The starting design is a nanobody of 119 residues, and it has no reliably modelled position on its target, Protein L from Chimaeribacter. All structures and changes in binding here come from computation, not experiment.

Target, possibly one domain of the protein: MALYKYENFLRQSRVAAFDVIYDPGAIAVYPGIYRCTSCGDEIAVGSGQRLPELNHRQHYGSVPVRWQLLVYPQLRS

Starting nanobody: QVKLQESGGGLVQPGGSLRLSCASSVPDIKFNIRGWYRQAPGKQRELVAGIFSNGGKAYADSVKGRFTISRDDAKNTVFLQMNSLTTEDTAVYYCNADRLTDYYADEYWGQGTQVTVSS

The two are predicted to dock like this:
């Protein structure tokens, strides 16, 4: 579970992008931090990069994991 | 102002099919993802299917192989084809559209359409 110190630097969003569950090897549409739905491992992925496939380091004998967007970085306007 | 309008809900027997439509008052290029959520009584709203601006699709495990999301860019309309329906699919279905950029996140919702699967 990602750590943060200042809650007011984070803004909750309800957009569907955070509800999508990606299969292993899927292309990340959004850049950000993704969470493995099985083990909770968190990774940073750039837009257009491939989400990890089988046997990421925490899954002994595990079935393929799936990924969910946790944090989408925002630029200052 | 963005408006989303669902249609195509109704009563259907188990094993039957329905096709939901969601028209947008603005061009689809304004959205990163169009989607369908559903909410059954006493349950949390869940994402059923989404379609990204690049054509990529995502489905909930409970509907994979039975539901198909598609869009018609000329009509700014997204469809959900629902086949092999069961009573577990009974819910209010909401269409959704998101604008998620590096600067802001906006969400837009339709009013919902009831789907009832009953013999």
């Amino acid at each position: 579970m990602a750590l943060y110190k200042y809650e007011n630097f984070l803004r909750q969003s309800r957009v569907a992008a955070f509800d999508v569950i990606y299969d292993p090897g899927a292309i990340a549409v959004y850049p950000g931090i993704y969470r493995c739905t099985s083990c909770g491992d968190e990774i940073a992925v750039g837009s257009g990069q491939r989400l990890p496939e089988l046997n990421h380091r925490q899954h002994y004998g595990s079935v393929p994991v799936r990924w969910q967007l946790l944090v989408y970085p925002q630029l200052r306007s | 102002q963005v408006k989303l309008q669902e249609s195509g809900g109704g009563l259907v027997q188990p094993g039957g099919s329905l096709r939901l439509s969601c028209a947008s008052s603005v061009p689809d290029i304004k959205f990163n993802i169009r989607g369908w959520y559903r909410q059954a009584p006493g349950k949390q709203r869940e994402l059923v299917a989404g379609i990204f601006s690049n054509g990529g699709k995502a489905y909930a495990d409970s509907v994979k192989g039975r539901f198909t999301i598609s869009r018609d860019d000329a009509k700014n309309t997204v469809f959900l084809q629902m086949n092999s329906l069961t009573t577990e699919d009974t819910a209010v279905y909401y269409c959704n559209a998101d604008r998620l950029t590096d600067y802001y996140a906006d969400e837009y919702w339709g009013q919902g359409t009831q789907v009832t699967v009953s013999s």

Residues are numbered sequentially along each chain, not by an antibody scheme. Each trial makes replacements in the parent sequence, the best nanobody so far. CDR1, CDR2 and CDR3 are its binding loops.

## Trial 1

Q: Is the p.Asn32Thr variant worth synthesizing for tighter binding?

A: Probably not; predicted binding looks unchanged. Swapping one small polar side chain for another in CDR1 leaves the placement uncertain. The parent sequence stays.

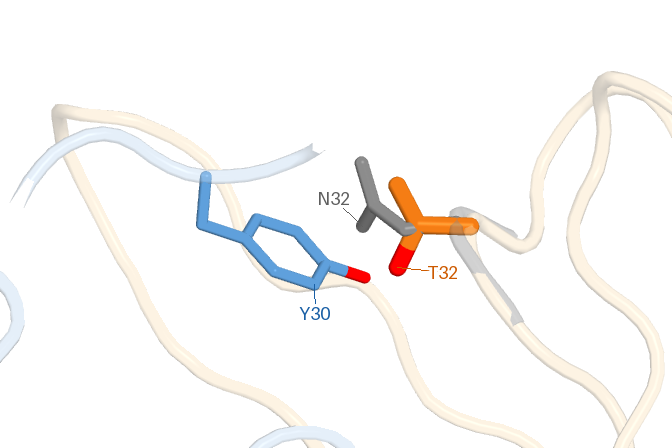
Close-up of p.Asn32Thr with target Tyr30, the old side chain gray, the new one orange and target residues blue. The close-ups each come from a single predicted structure, whose polar contacts are dashed; a bond that most other predictions lack is treated as absent in the text.

## Trial 2

Q: If the parent sequence acquires p.Phe52His/p.Tyr104Lys, which way is binding expected to move?

A: Downward, most likely, so both are dropped. CDR2 gets a more polar ring, and CDR3 trades a ring for a positive charge. Neither design docks convincingly, so contacts cannot explain the decline.

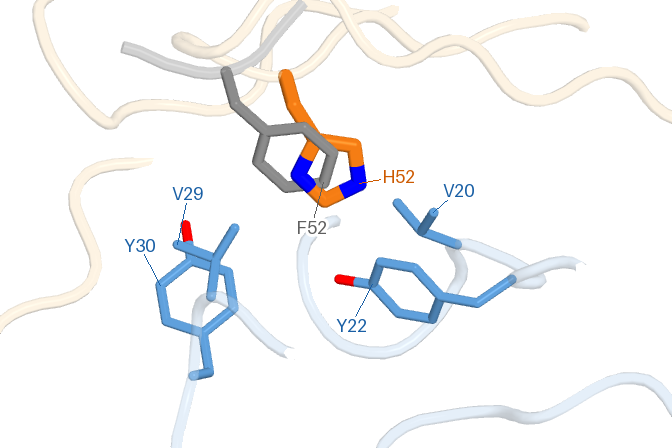
Close-up of p.Phe52His with target Val20, Tyr22, Val29 and Tyr30.

## Trial 3

Q: Will p.Thr101Ser let the binder engage the target more strongly?

A: No, about as strongly in the prediction. This CDR3 residue keeps its hydroxyl and sheds a methyl, but no clear pose emerges. Thr101 stays.

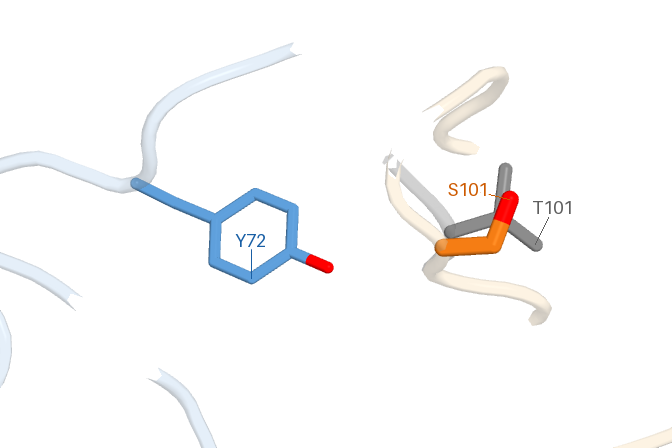
Close-up of p.Thr101Ser with target Tyr72.

## Trial 4

Q: How should p.Asn32Phe rank against the parent sequence in predicted binding?

A: Below it, so Asn32 stays. Since threonine is tolerated, this CDR1 position may prefer a small polar group to a large ring, though no dependable pose confirms that.

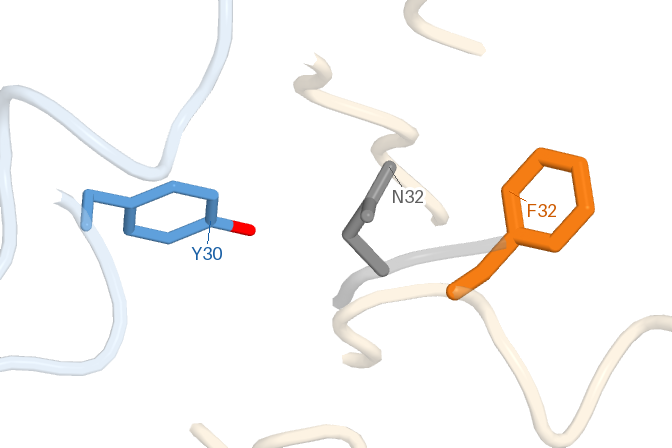
Close-up of p.Asn32Phe with target Tyr30.

## Trial 5

Q: Up, down or flat: how does p.Leu100Ile/p.Tyr103Pro/p.Tyr104Glu affect predicted binding?

A: Flat, and none is kept. CDR3 has its leucine reshaped and loses two rings, gaining a rigid proline and an acid. With the placement still unresolved, this says little about any one position.

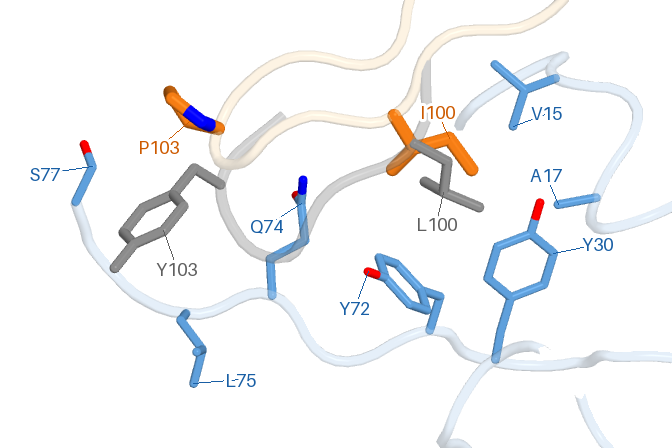
Close-up of p.Leu100Ile/p.Tyr103Pro with target Val15, Ala17, Tyr30, Tyr72, Gln74, Leu75 and Ser77.

## Trial 6

Q: Is it true that p.Asp98Tyr binds more poorly than the parent sequence?

A: Yes, according to the prediction, and it is discarded. A bulky ring replaces a short acid in CDR3. Size may be the problem, but there are no trustworthy contacts to check.

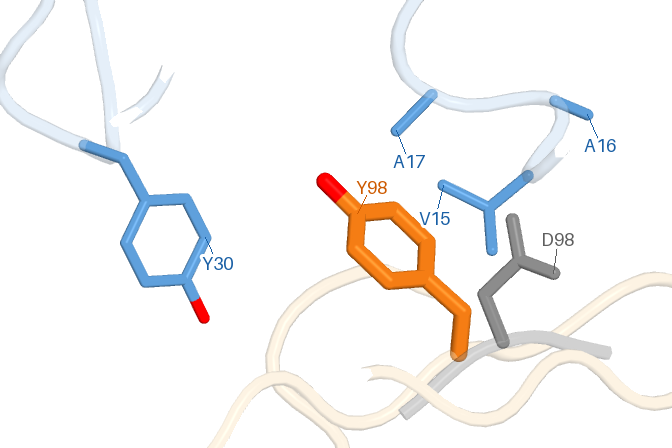
Close-up of p.Asp98Tyr with target Val15, Ala16, Ala17 and Tyr30.

## Trial 7

Q: Is p.Leu100Tyr/p.Asp102Thr/p.Ala105Trp worth making if the goal is tighter binding?

A: No, it is predicted to bind worse, and the parent sequence stands. CDR3 gains two large aromatics and loses a charge without finding a definite position. The cost cannot be assigned to one replacement.

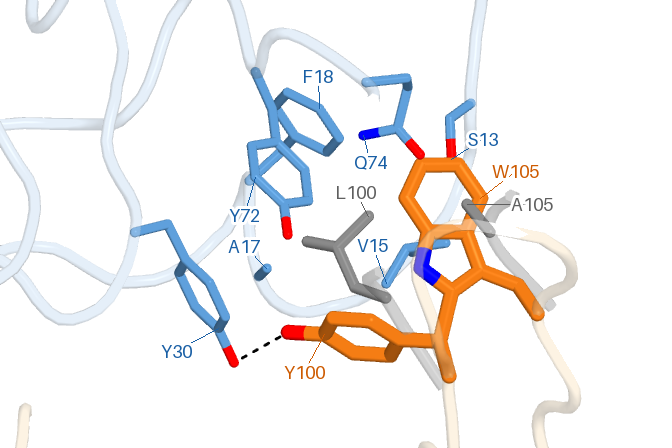
Close-up of p.Leu100Tyr/p.Ala105Trp with target Ser13, Val15, Ala17, Phe18, Tyr30, Tyr72 and Gln74.

## Trial 8

Q: Suppose the parent sequence takes on p.Leu100Val/p.Tyr103Glu/p.Tyr104Arg. Where does predicted binding go?

A: Probably nowhere; it stays flat. A shorter hydrophobic residue and two opposite charges in CDR3 leave the docking as uncertain as before. Nothing carries forward.

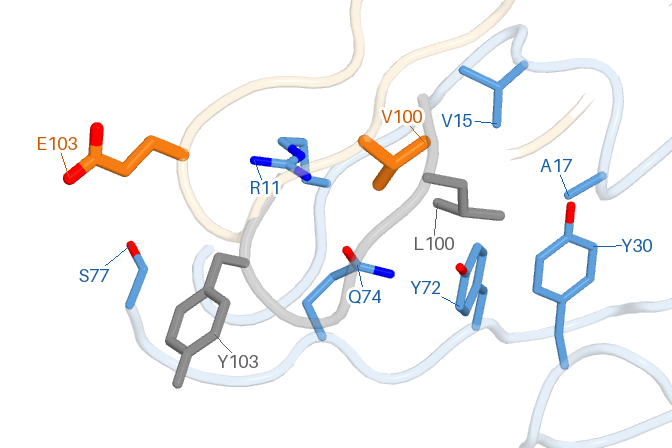
Close-up of p.Leu100Val/p.Tyr103Glu with target Arg11, Val15, Ala17, Tyr30, Tyr72, Gln74 and Ser77.

## Trial 9

Q: Will p.Asp98Glu give the binder a stronger hold on the target?

A: No, a weaker one is predicted, so Asp98 stays. The charge is the same but reaches one carbon farther into the surroundings of CDR3. Without a settled pose, the cause remains open.

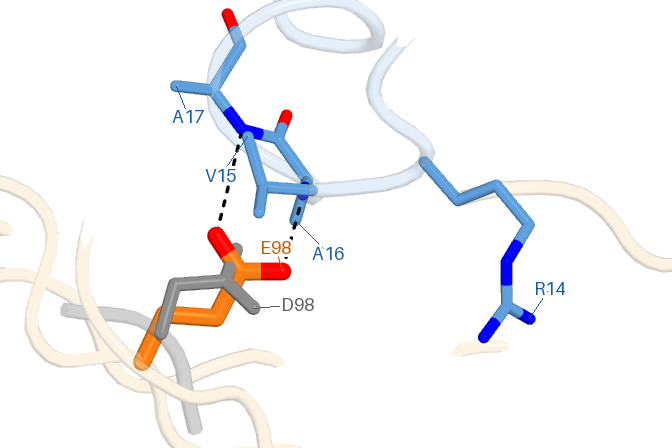
Close-up of p.Asp98Glu with target Arg14, Val15, Ala16 and Ala17.

## Trial 10

Q: Where does p.Ile33Leu rank against the parent sequence in predicted binding?

A: Above it, and this becomes the new parent sequence. The nanobody now takes a definite position, with Leu33 of CDR1 resting on target Ala16 and Ala17 in a helix. Leucine is the same size as isoleucine but branches farther from the backbone, which may fit these small alanines better.

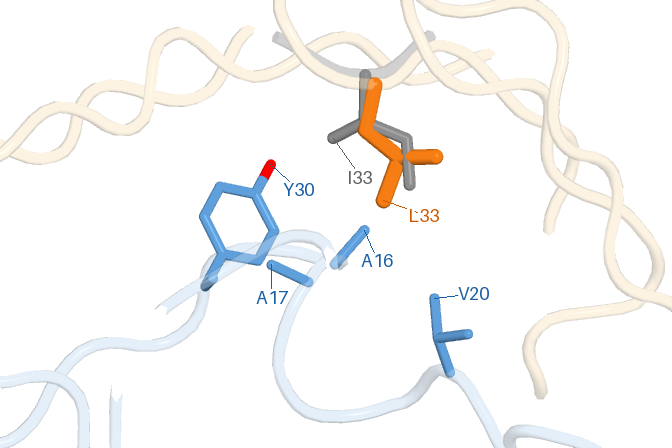
Close-up of p.Ile33Leu with target Ala16, Ala17, Val20 and Tyr30.

## Trial 11

Q: Does p.Asn96Phe send predicted binding up, down or leave it flat?

A: Flat, so Asn96 stays. The asparagine, in CDR3, only grazes target Ala16, whereas the phenylalanine packs against it. Added contact evidently need not improve the prediction.

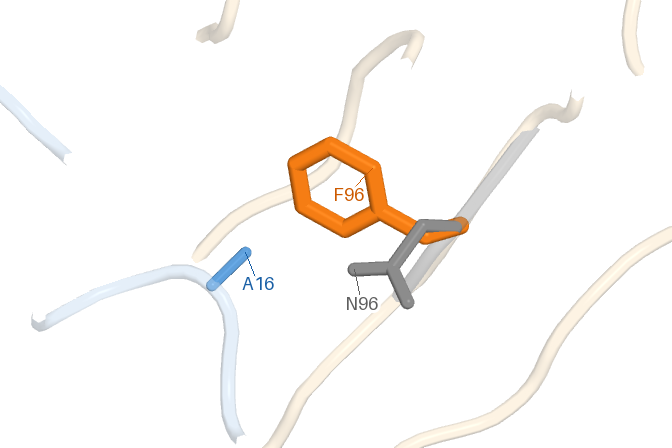
Close-up of p.Asn96Phe with target Ala16.

## Trial 12

Q: Is it true that p.Asn54Pro weakens binding relative to the parent sequence?

A: Yes, that is the prediction, and Asn54 is retained. It brushes target Val29 from CDR2, while proline makes no lasting contact. So faint a touch hardly explains the loss; proline may also distort the loop.

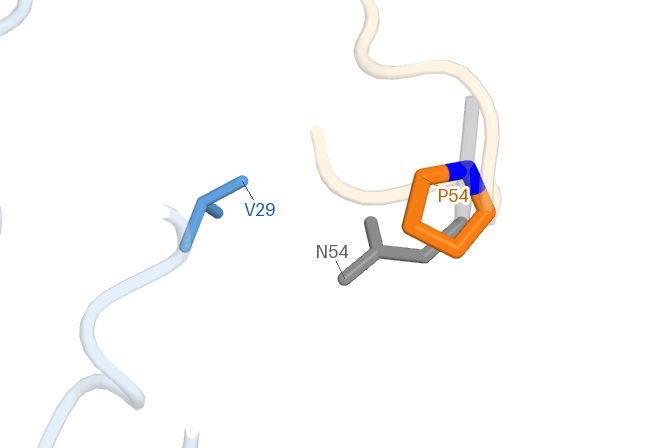
Close-up of p.Asn54Pro with target Val29.

## Trial 13

Q: For tighter binding, does p.Leu33Thr/p.Asp102Gly merit synthesis?

A: No, it is predicted to bind far worse and is rejected. In the parent sequence, Leu33 covers target Ala16 and Ala17. Asp102 in CDR3 hydrogen-bonds to target Tyr72 through both side chain and backbone, and meets target Leu75 with packing and a backbone-to-backbone hydrogen bond. The variant has no reliable pose, and either the smaller, polar threonine or the flexible glycine could be responsible.

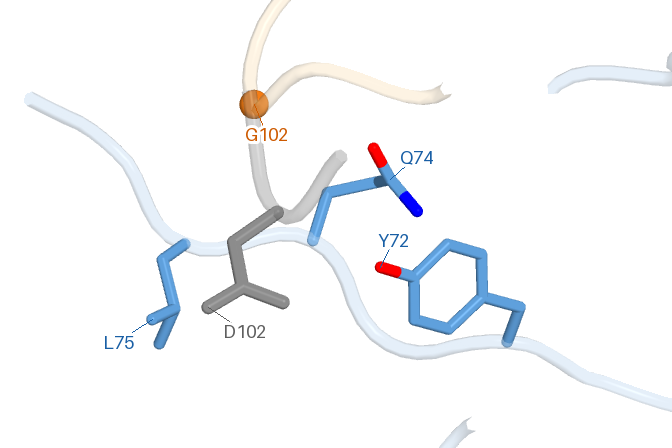
Close-up of p.Asp102Gly with target Tyr72, Gln74 and Leu75.

## Trial 14

Q: With p.Leu33Val/p.Tyr104Ser/p.Ala105Pro added to the parent sequence, which way should binding move?

A: Steeply downward in the prediction, so all are dropped. The pose dissolves, taking with it Leu33's packing, Tyr104's backbone hydrogen bond to target Gln74, and Ala105's light contact with target Arg11, Ser13 and Val15. Valine, threonine and isoleucine all branch next to the backbone, and each accompanies uncertain docking at position 33. That suggests leucine's shape matters, although the CDR3 replacements may contribute here.

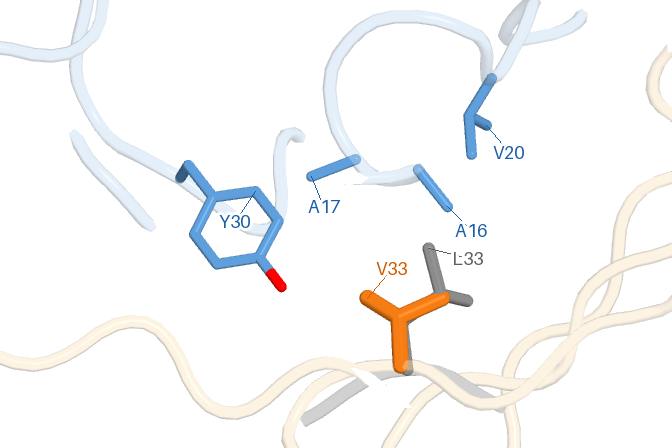
Close-up of p.Leu33Val, laid onto the parent's pose, with target Ala16, Ala17, Val20 and Tyr30.

## Trial 15

Q: Will p.Phe52Leu/p.Asp98Val let the binder grip the target more strongly?

A: Yes, more strongly in the prediction, making this the parent sequence. Leu52 keeps phenylalanine's packing on target Tyr22, Val29 and Tyr30 but releases Val20. Val98 gives up aspartate's hydrogen bond to the target Ala17 backbone, keeps the contact with Val15 and adds Ala16, plausibly suiting this nonpolar patch.

Elsewhere, binder Leu33 shifts from target Ala16 to Val20, and binder Glu107 leaves target Arg14. Binder Asn32 gains a hydrogen bond to target Tyr30, and binder Asn54 one to the backbone of target Ile27. Neither replacement can take the credit alone.

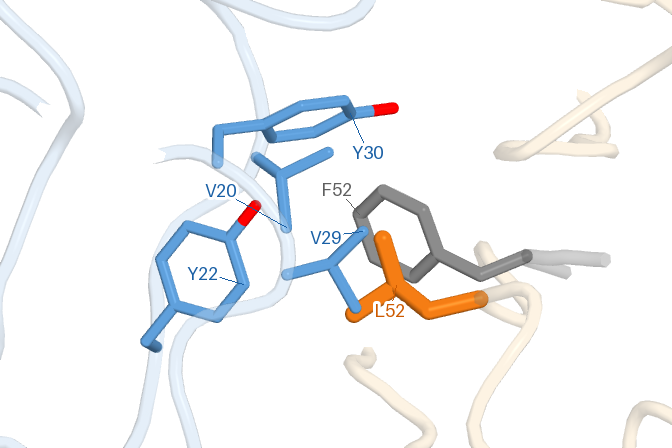
Close-up of p.Phe52Leu with target Val20, Tyr22, Val29 and Tyr30.

## Trial 16

Q: How should p.Val98Leu be ranked against the parent sequence for predicted binding?

A: Far below it, so Val98 stays. Valine sits against target Val15 and Ala16, whereas the leucine variant has no dependable placement. The longer side chain may be hard to accommodate with CDR3 as it currently stands.

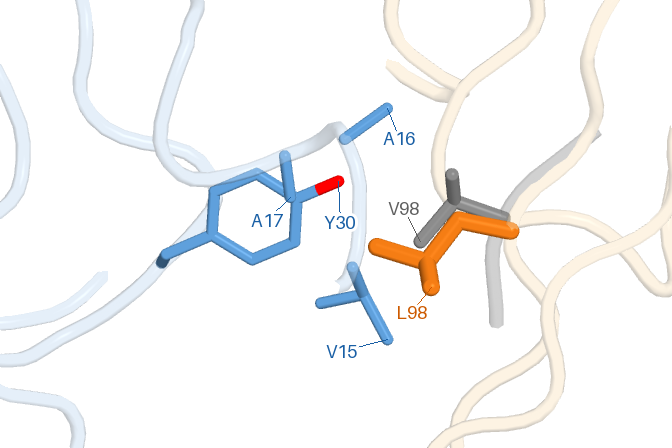
Close-up of p.Val98Leu, laid onto the parent's pose, with target Val15, Ala16, Ala17 and Tyr30.

## Trial 17

Q: Up, down or flat: what does p.Leu100Tyr do to predicted binding?

A: Down, by a wide margin, and Leu100 is kept. It nestles among target Ala17, Phe18, Tyr30 and Tyr72, and with tyrosine the docking becomes uncertain. This hydrophobic site may lack room for a ring and its hydroxyl, which would also fit trial 7.

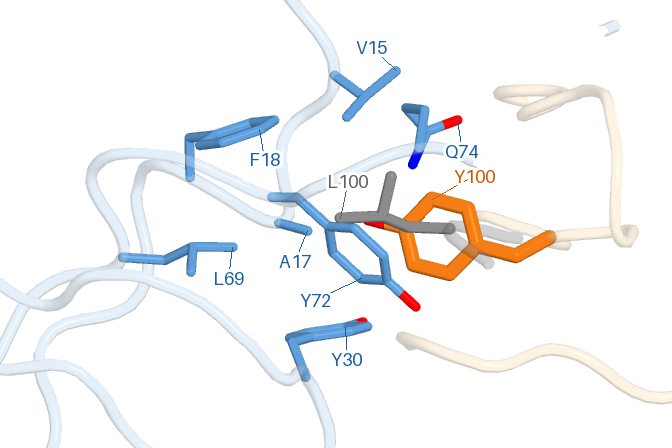
Close-up of p.Leu100Tyr, laid onto the parent's pose, with target Val15, Ala17, Phe18, Tyr30, Leu69, Tyr72 and Gln74.

## Trial 18

Q: Is it true that p.Ala58Ser binds more poorly than the parent sequence?

A: No, predicted binding is comparable, and Ala58 remains. The alanine, in CDR2, skims target Val20 and Ile21. Serine hydrogen-bonds to the Ile21 backbone, and binder Leu33 regains target Ala16. The new bond may merely replace one to water.

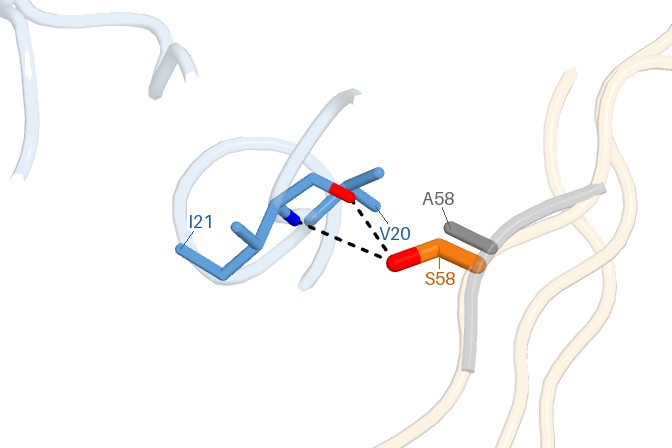
Close-up of p.Ala58Ser with target Val20 and Ile21.

## Trial 19

Q: Is p.Val98Leu/p.Thr101Asn/p.Asp102Pro worth synthesizing for tighter binding?

A: Yes, likely worth it: predicted binding improves and all three are kept. Leu98 extends valine's packing on target Val15 and Ala16 to Ala17. Binder Leu33 and Leu100 both leave that alanine, and Leu33 regains target Ala16. The backbone hydrogen bond from position 101 moves from target Gln74 to Tyr72. Pro102 loses aspartate's bonds to Tyr72 but keeps the packing and backbone pairing with target Leu75.

Since Leu98 alone fares so badly in trial 16, the other two replacements apparently make it workable, perhaps by reshaping and stiffening CDR3. Their separate roles are untested.

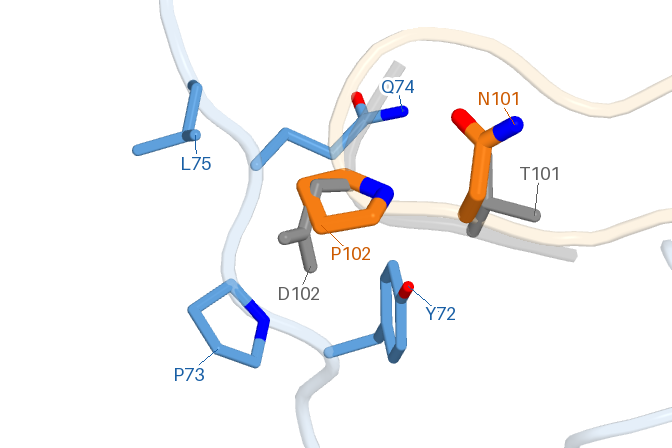
Close-up of p.Thr101Asn/p.Asp102Pro with target Tyr72, Pro73, Gln74 and Leu75.

## The final design

The best design carries p.Ile33Leu/p.Phe52Leu/p.Val98Leu (by way of p.Asp98Val), together with p.Thr101Asn/p.Asp102Pro. It is predicted to bind far better than the start, with moderate confidence in the modelled interface.

Final nanobody: QVKLQESGGGLVQPGGSLRLSCASSVPDIKFNLRGWYRQAPGKQRELVAGILSNGGKAYADSVKGRFTISRDDAKNTVFLQMNSLTTEDTAVYYCNALRLNPYYADEYWGQGTQVTVSS

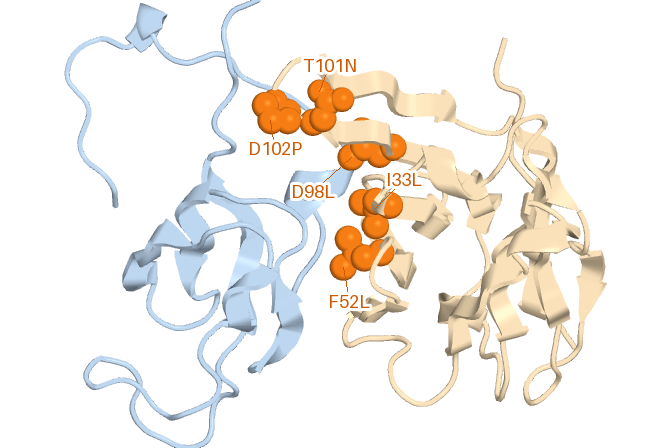
The whole final complex, with the target pale blue, the binder pale orange and side chains that differ from the start as orange spheres.

## What the target wants

The predictions favor a core of medium-sized aliphatic side chains. Binder Leu33 and Leu98 cover target Val15, Ala16, Ala17 and Val20. Binder Leu52 lies on target Tyr22, Val29 and Tyr30, and binder Leu100 on target Tyr30 and Tyr72. In CDR3, Asn101 and Pro102 make backbone hydrogen bonds to target Tyr72 and Leu75, while Tyr103 rests on target Leu75 and Ser77.

Polar residues complete the modelled interface. Binder Asn32, Asn54 and Glu107 hydrogen-bond to target Tyr30, the Ile27 backbone and the Ala16 backbone, respectively. The framework contributes too, though no trial tests it: Tyr37 and Leu47 meet the target around Asp19, and Asp61 and Lys64 form salt bridges with target Arg66 and Asp23, although Lys64 also lies near the like-charged Arg66.

The predictions disfavor phenylalanine at binder position 32, tyrosine at 98 or 100, glutamate at 98, proline at 54 and, tentatively, branching next to the backbone at 33. Extra contacts at 58 or 96 bring no clear gain, and leucine at 98 is favored only alongside Asn101 and Pro102.